# Reading an Antibody Interface on a STAS Domain Protein, One Substitution at a Time

How does an antibody hold a surface that is greasy in the middle and charged at the edges? The target, a STAS domain-containing protein, poses this problem. Its site combines helices lined with small aliphatic side chains, a loop carrying an exposed phenylalanine between two acidic residues, and scattered basic and polar groups. A binder must cover the greasy part without leaving its own charges badly matched.

Everything said here about structure or binding is the output of a structure prediction model, not of a laboratory test.

Target sequence: MVQYLNQQLVVSGKIDFENAEQQYQAGLAIIKKQQSFPLVVDLTELEHGSTLALAVLVQWLRETPKNTGLHFKNVPEKMLKIIQACHLQDDLQMI

Starting VH and VL sequences: VH: QVQLVQSGAEVKKPGASVKVSCKASGYTSDDSTMHWVRQAPGQGLEWMGWISLSSGKTNFAQIFQGRVTLTRDTSISTAYMDLNRLKSDDTAVYYCARVKEYESDDGDILEDVWGAGTTVTVSS VL: DIQMTQSPSSLSASVGDRVTITCQASQDIIILLNWYQQQPGKAPKLLIYDASNLQTGVPSRFSGSGSGTDFTFTISSLQPEDIGTYYCQQRFVTFTFGGGTKLEIK

This is the structural model for those sequences.
Amino acid sequence: MVQYLNQQLVVSGKIDFENAEQQYQAGLAIIKKQQSFPLVVDLTELEHGSTLALAVLVQWLRETPKNTGLHFKNVPEKMLKIIQACHLQDDLQMI
Amino acid sequence: QVQLVQSGAEVKKPGASVKVSCKASGYTSDDSTMHWVRQAPGQGLEWMGWISLSSGKTNFAQIFQGRVTLTRDTSISTAYMDLNRLKSDDTAVYYCARVKEYESDDGDILEDVWGAGTTVTVSS
Amino acid sequence: DIQMTQSPSSLSASVGDRVTITCQASQDIIILLNWYQQQPGKAPKLLIYDASNLQTGVPSRFSGSGSGTDFTFTISSLQPEDIGTYYCQQRFVTFTFGGGTKLEIK
């Protein structure tokens, strides 16, 4: 599930093949409504930091001001390994 | 071990419809998707759409929107692909493929299983 | 839908040759790119998933690399049983295939 709470984009549950497009569009709608950046993306409740979940995060990132649009909070350890394997460490601002 | 058994070959006239079935044997999980892919004679693979076996949610390639219907019957572990308003260029082998993603400590593992294909011939 | 441009469309090589096939996505797909082999008269078979992961039971002469939009598939030493058509396929939401590369053995 993707929600706007406490001025943050909050991601909870699992992003899988079935729901990825819906979750992407929900997050994009929140991003398009932002009047200032950066927007914090809170991943604390994200289950199973999969490659597909990372792809959704990166696609959101590409829709924001370059290098300073999104800041990612509480990135799951498994997803950190995938980020390193994809050479995305410099693209994602993790806090 | 999962196997996918597809229905037999079909010969149809233009304007008709076809329904191809795909039965999973040894299937115990409903968290996978069933994909439908076709291949015209001498041509490449063309993805048509997928159906979630658990929820019945579907997604289609743009060129098949409005012509293809994907359904499933979980009680008999069978997925169905209906294609209507058939044209001669719909002559192809139609494959079903089950796709399941697993997590592991080192990343994701992807498994797929393909049916043997169903030949659909559309001729006048 | 994401377009996949695959090249070459066909190639002919000798046993023992190194074979390289490329695939380009119309948008960034990270590493969500698979490689399939289809031998004549058979259903496609997954060889490489998520750009570089070798599927169980696939010989180590097959490999894949790349990320973003540009991907490469390599057979390090071509064998007679490698004849067939090879397809790249993206798996971000949809399952778009490349046009295929027909591999023939001299």

Numbering runs sequentially along each chain as shown, not by an antibody numbering scheme. In the starting model, VH reaches the acidic loop around target F17 and E18, while VL covers the helices around T51, A55 and Q59. Each variant below is compared with the parent sequence, meaning the best design so far.

## VL loops over the helices

Would VL I30V be a step backward for this binder? I30 is in CDR-L1, where it packs against target A55 and V58.

Result: No, the prediction is a step forward, and V30 enters the parent sequence. V30 keeps both neighbours, so the contacts alone do not explain the gain. Perhaps the smaller side chain is simply less crowded there.

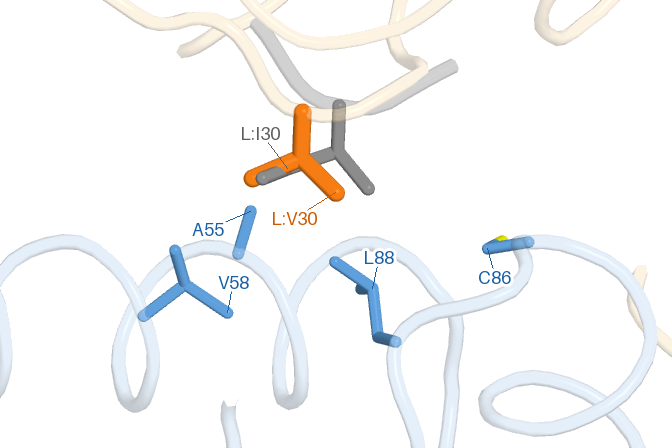
Close-up of VL I30V, with the old side chain in gray, the new one in orange and target residues A55, V58, C86 and L88 in blue. In every panel, a dashed line is a polar contact in that particular model; the text follows the consensus of the predictions, so the two can differ.

In the computational model, does VL V93F tighten or loosen the complex with the target? V93, in CDR-L3, packs only against target E21.

Result: It tightens the modelled complex, and F93 is carried forward. The new side chain reaches A20 and Y24 as well as E21. The likely reason is size: a large aromatic ring covers more of this helix than valine can.

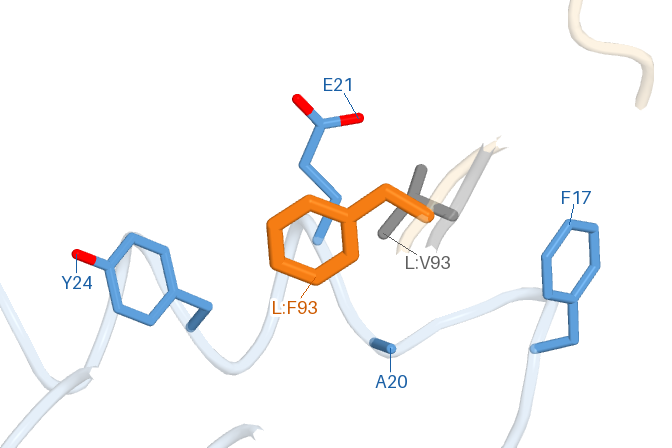
Close-up of VL V93F beside target residues F17, A20, E21 and Y24.

## CDR-H3 and its neighbour in CDR-L3

Does VH E101Y raise, lower or preserve binding to the target? In this parent sequence, E101 of CDR-H3 makes only marginal contact with target S50.

Result: The model expects binding to be preserved, so E101 stays. Y101 has no lasting contact with the target, and nearby VH E103 no longer packs against target K78. With so little resting on E101 in this pose, there is probably little to lose.

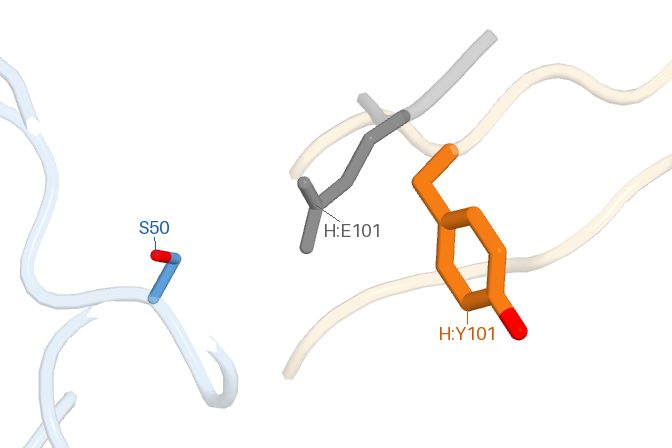
Close-up of VH E101Y near target residue S50.

Would VH E103P + VL F92L be a step backward? E103, in CDR-H3, hydrogen-bonds to target H48, packs against H48 and K78, and forms a salt bridge with K78. F92, in CDR-L3, packs against target L52, A55, V56 and Q59.

Result: No, a step forward is predicted, and both substitutions enter the parent sequence. Yet the direct contacts shrink: P103 just grazes K78, and L92 packs against Q59 alone. VL Q27 gains a hydrogen bond to Q59, but that hardly accounts for the improvement. Because the two changes arrive together, neither can be credited separately.

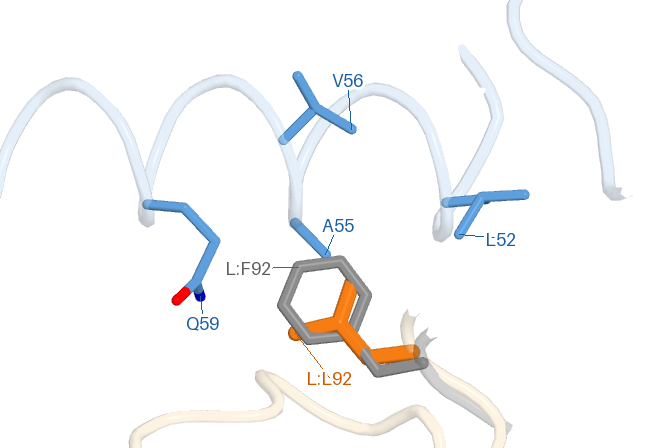
Close-up of VL F92L, from the paired variant, with target residues L52, A55, V56 and Q59.

## The F17 loop and the VH residues near it

In the model, does VL R91F tighten or loosen the complex? R91, in CDR-L3, packs against target F17.

Result: It loosens the predicted complex, and R91 is kept. F91 still packs against F17, and VL D50 gains packing against T51, but the hydrogen bond from VL Q27 to Q59 disappears. That lost bond may contribute, though the contacts give no firm explanation.

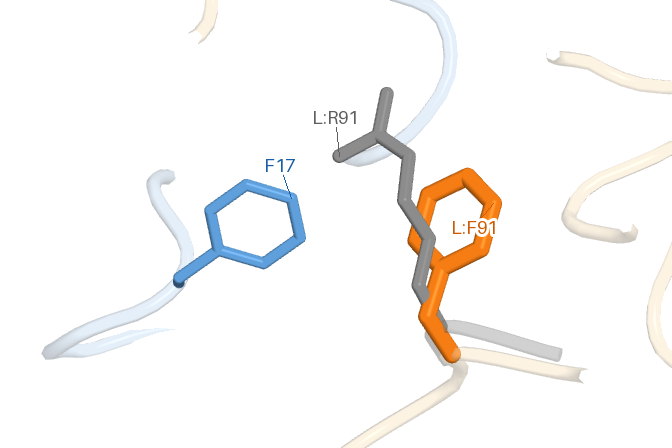
Close-up of VL R91F at target residue F17.

Does VH D108H raise, lower or preserve binding? D108, in CDR-H3, packs against target S50, hydrogen-bonds through its side chain to the backbone of T51, and forms a salt bridge with K78.

Result: Binding is preserved in the prediction, and D108 remains. H108 hydrogen-bonds to T51 and packs against I82, while VH E101 picks up packing against S50 and hydrogen bonds to T51. Against this, VL Q27 loses its bond to Q59 and VL I31 its packing against T51. The new polar contacts plausibly offset the lost charge pairing.

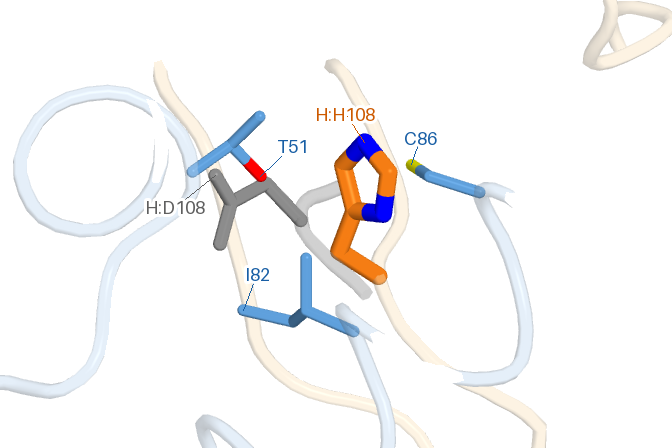
Close-up of VH D108H, with the old binder laid onto the new pose and target residues T51, I82 and C86 shown.

Would VH V99F be a step backward? V99 lies in CDR-H3 but has no lasting contact with the target.

Result: No, the model predicts a step forward, and F99 joins the parent sequence. F99 itself only brushes F17, while the surroundings shift. VH T33 now packs against E18, and the E101 side chain hydrogen-bonds to the backbone of F17, despite sitting near the like-charged D16. In exchange, W50 loses its packing against F17, and D108 its packing against S50 and its bond to the T51 backbone. The bulkier ring probably acts indirectly, by changing how the loop sits.

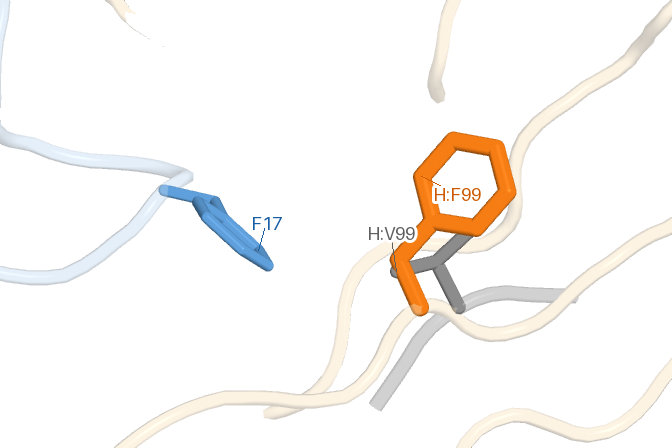
Close-up of VH V99F near target residue F17.

## Pairs of positions across the interface

Does VH S32Y + VL L32V tighten or loosen the modelled complex? S32, in CDR-H1, has no lasting target contact. L32, in CDR-L1, packs against target T51, L52 and A55.

Result: It loosens the complex in the prediction, and neither change is kept. Y32 still finds no target contact, while V32 loses A55. Elsewhere, VH E101 loses its bond to the F17 backbone and S52 its packing against E18, despite new contacts from T33 to F17, S104 to K78 and Q27 to Q59. Valine's shorter reach may contribute, but the pair does not separate the two effects.

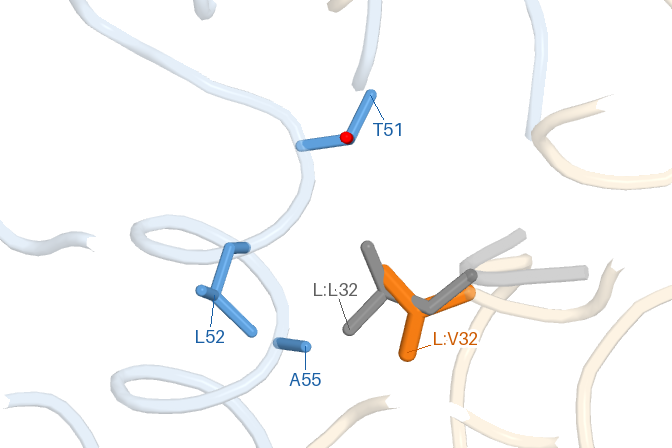
Close-up of VL L32V, from the paired variant, with target residues T51, L52 and A55.

Does VH S32Y + VL R91F raise, lower or preserve binding? S32 again touches nothing on the target, and R91 packs against F17.

Result: The pair lowers predicted binding, and the parent sequence is unchanged. Y32 remains without a contact, and F91 only grazes F17 and L52. VH W50 gains packing against F17 and K57 against E18, while T33 and S52 lose theirs against E18. The weaker packing at F17 may matter, but the cause cannot be assigned to one substitution.

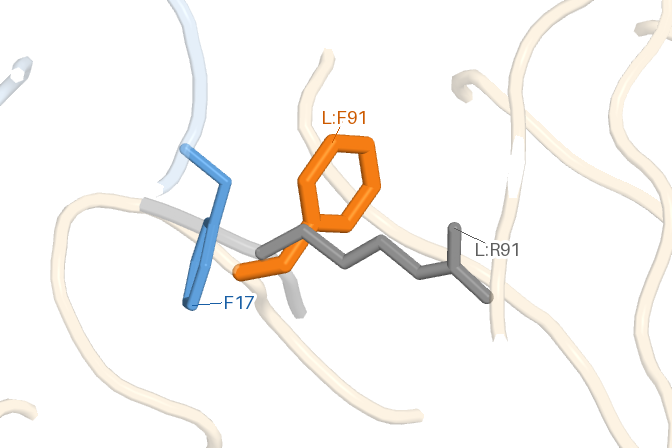
Close-up of VL R91F, from the variant that also carries VH S32Y, with target residue F17.

Would VH E101Y + VL I31L be a step backward? E101 now packs against F17 and hydrogen-bonds through its side chain to the F17 backbone, though close to D16. I31, in CDR-L1, packs against T51 and C86.

Result: Yes, binding is predicted to worsen, so both residues stay as they were. L31 keeps both neighbours, whereas Y101 only skims F17 and L52. T33 and W50 gain packing against F17, but T33 and S52 leave E18, and VL D50 loses its hydrogen bond to T51. The loss of the E101 bond is a plausible cause, though not isolated here.

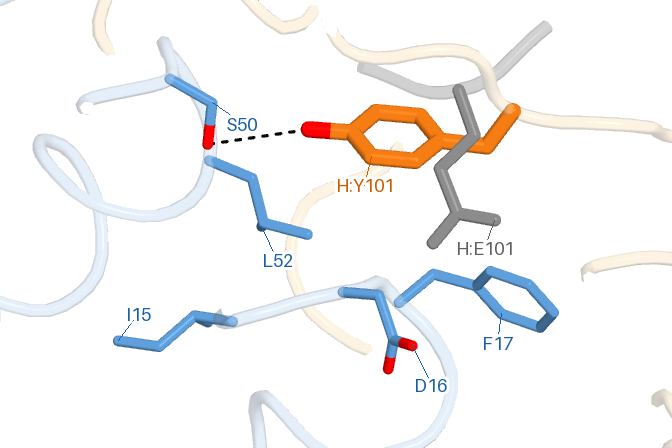
Close-up of VH E101Y, from the paired variant, with target residues I15, D16, F17, S50 and L52.

Does VL D28P + F95L tighten or loosen the complex? D28, in CDR-L1, makes a backbone hydrogen bond to Q59 and both packs against and forms a salt bridge with R62. F95, in CDR-L3, packs against F17.

Result: It loosens the modelled complex, and the parent sequence stands. P28 retains only packing against R62, while L95 still packs against F17. Proline has no charge to offer R62, which probably hurts, but F95L may share the blame.

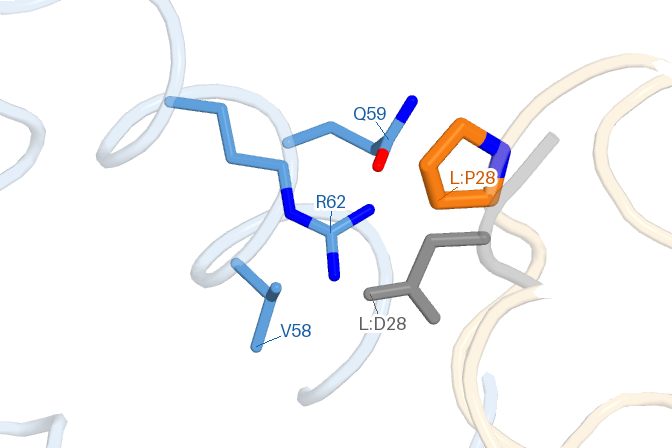
Close-up of VL D28P, from the paired variant, with target residues V58, Q59 and R62.

## Single positions, at the contact and behind it

Does VL R91F, now alone in the current parent sequence, raise, lower or preserve binding? R91 packs against F17.

Result: Binding is preserved in the prediction, and R91 stays. F91 also packs against F17, and the backbone of VH Y102 gains a hydrogen bond to H48. Both side chains can cover the ring of F17, which may be why little changes. The earlier loss came in a different parent sequence, so context matters.

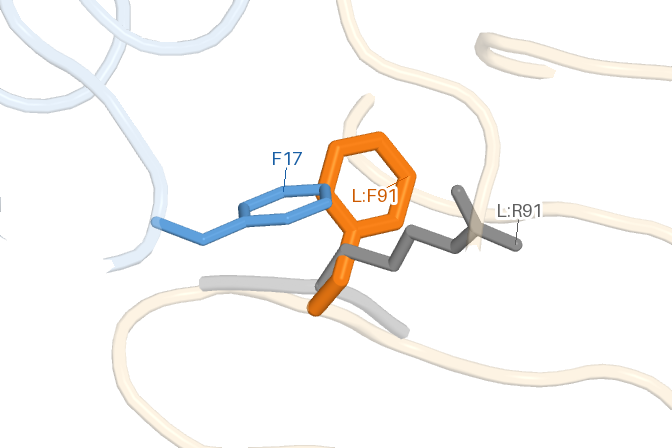
Close-up of VL R91F alone, with target residue F17.

Would VH L110V be a step backward? L110, in CDR-H3, has no lasting contact with the target.

Result: Yes, predicted binding worsens, and L110 is retained. V110 touches nothing on the target either, and VL R91 even gains a hydrogen bond to T51. The contacts do not explain the loss; the smaller side chain may support the loop less well.

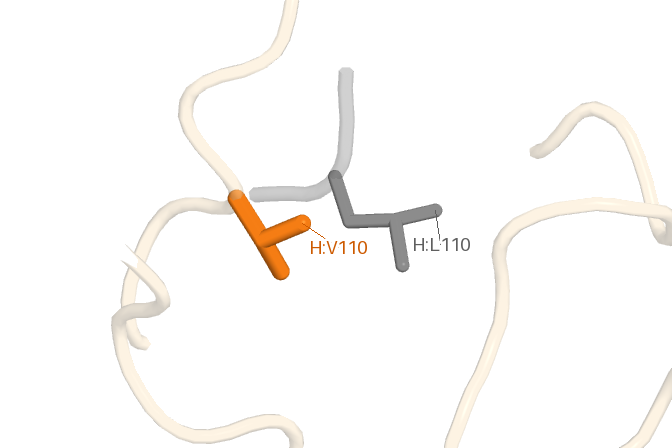
Close-up of VH L110V, with no target residue near enough to be drawn.

In the model, does VH E101R tighten or loosen the complex? E101 packs against F17 and bonds to its backbone, with D16 close by.

Result: It loosens the predicted complex by a wide margin, and E101 stays. R101 holds no lasting target contact, T33 leaves E18, and VL D50 loses both its bond to and its packing against T51. On charge alone, arginine should suit D16 better, so losing the glutamate's contacts with F17 probably outweighs that benefit.

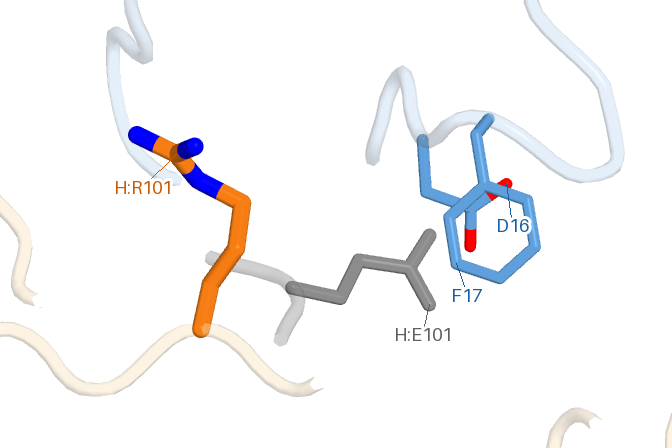
Close-up of VH E101R, with target residues D16 and F17.

Does VL I31L alone raise, lower or preserve binding? I31 packs against T51 and C86.

Result: Binding is preserved in the prediction, and I31 remains. L31 keeps C86 but gives up T51. The two side chains are equally greasy and similar in size, which likely explains the small effect.

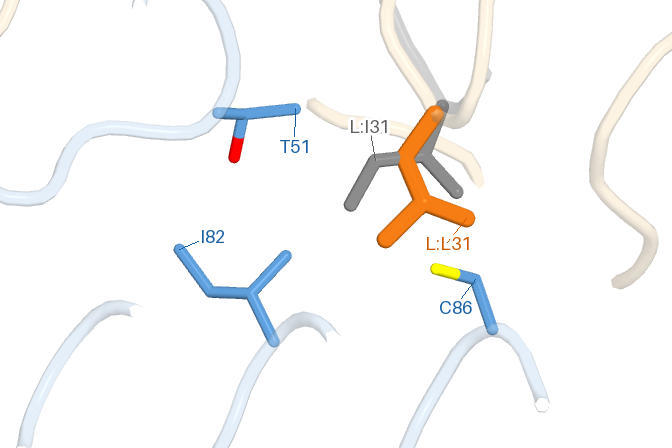
Close-up of VL I31L, with target residues T51, I82 and C86.

Would VH I109T be a step backward? I109, in CDR-H3, makes no lasting target contact.

Result: No, the prediction is more like standing still, and I109 is kept. T109 has no target contact either, which fits a position that matters little to the interface.

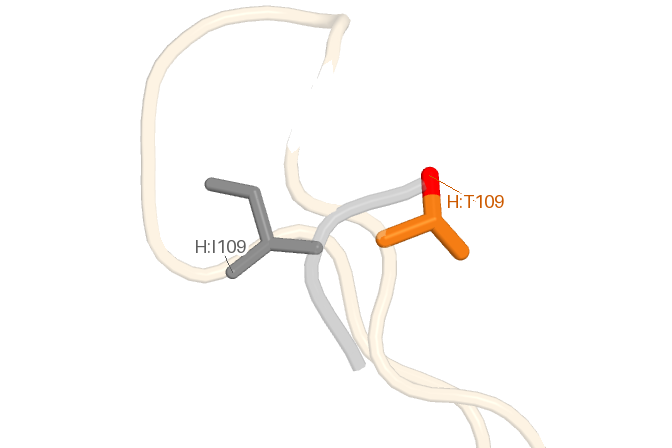
Close-up of VH I109T, with no target residue near enough to be drawn.

## The design that results

The overall best is the parent sequence reached with VH V99F, which also carries VH E103P and VL I30V, F92L and V93F. It is predicted to bind far better than the starting design.

Final VH and VL sequences: VH: QVQLVQSGAEVKKPGASVKVSCKASGYTSDDSTMHWVRQAPGQGLEWMGWISLSSGKTNFAQIFQGRVTLTRDTSISTAYMDLNRLKSDDTAVYYCARFKEYPSDDGDILEDVWGAGTTVTVSS VL: DIQMTQSPSSLSASVGDRVTITCQASQDIVILLNWYQQQPGKAPKLLIYDASNLQTGVPSRFSGSGSGTDFTFTISSLQPEDIGTYYCQQRLFTFTFGGGTKLEIK

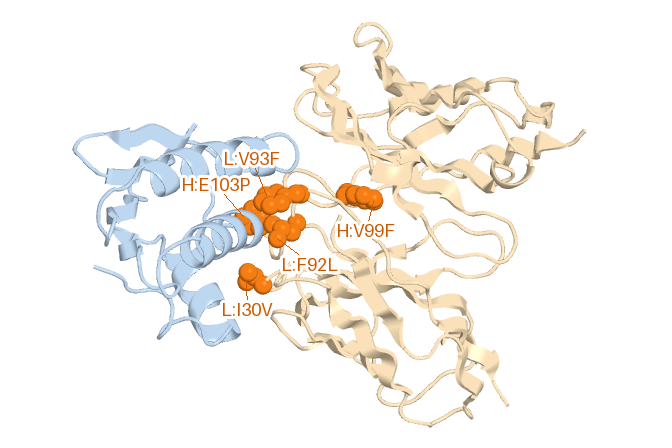
The whole final complex, with the target in pale blue, the binder in pale orange and the side chains that differ from the start as orange spheres.

## What this target wants from a binder

The predictions favor a division of labour. Over the helices, VL needs compact greasy side chains: valine at 30 against A55 and V58, and isoleucine or leucine at 31. Leucine at 32 looks worth keeping, though its replacement was tried only in a pair. Position 93 favors a large aromatic ring against A20, E21 and Y24. At the edge, an acidic residue at VL 28 suits R62; proline there is doubtful, again on paired evidence.

Around the acidic loop, VH S52, S55 and K57 supply hydrogen bonds to E18, and VL R91 and F95 pack against F17. Phenylalanine at 91 is tolerated or harmful, depending on its surroundings. Once F99 is in place, glutamate at VH 101 appears important and arginine there is best avoided, even with D16 nearby.

Finally, residues that barely touch the target still count: the predictions favor phenylalanine at VH 99 and leucine over valine at VH 110, while VH 109 is more forgiving.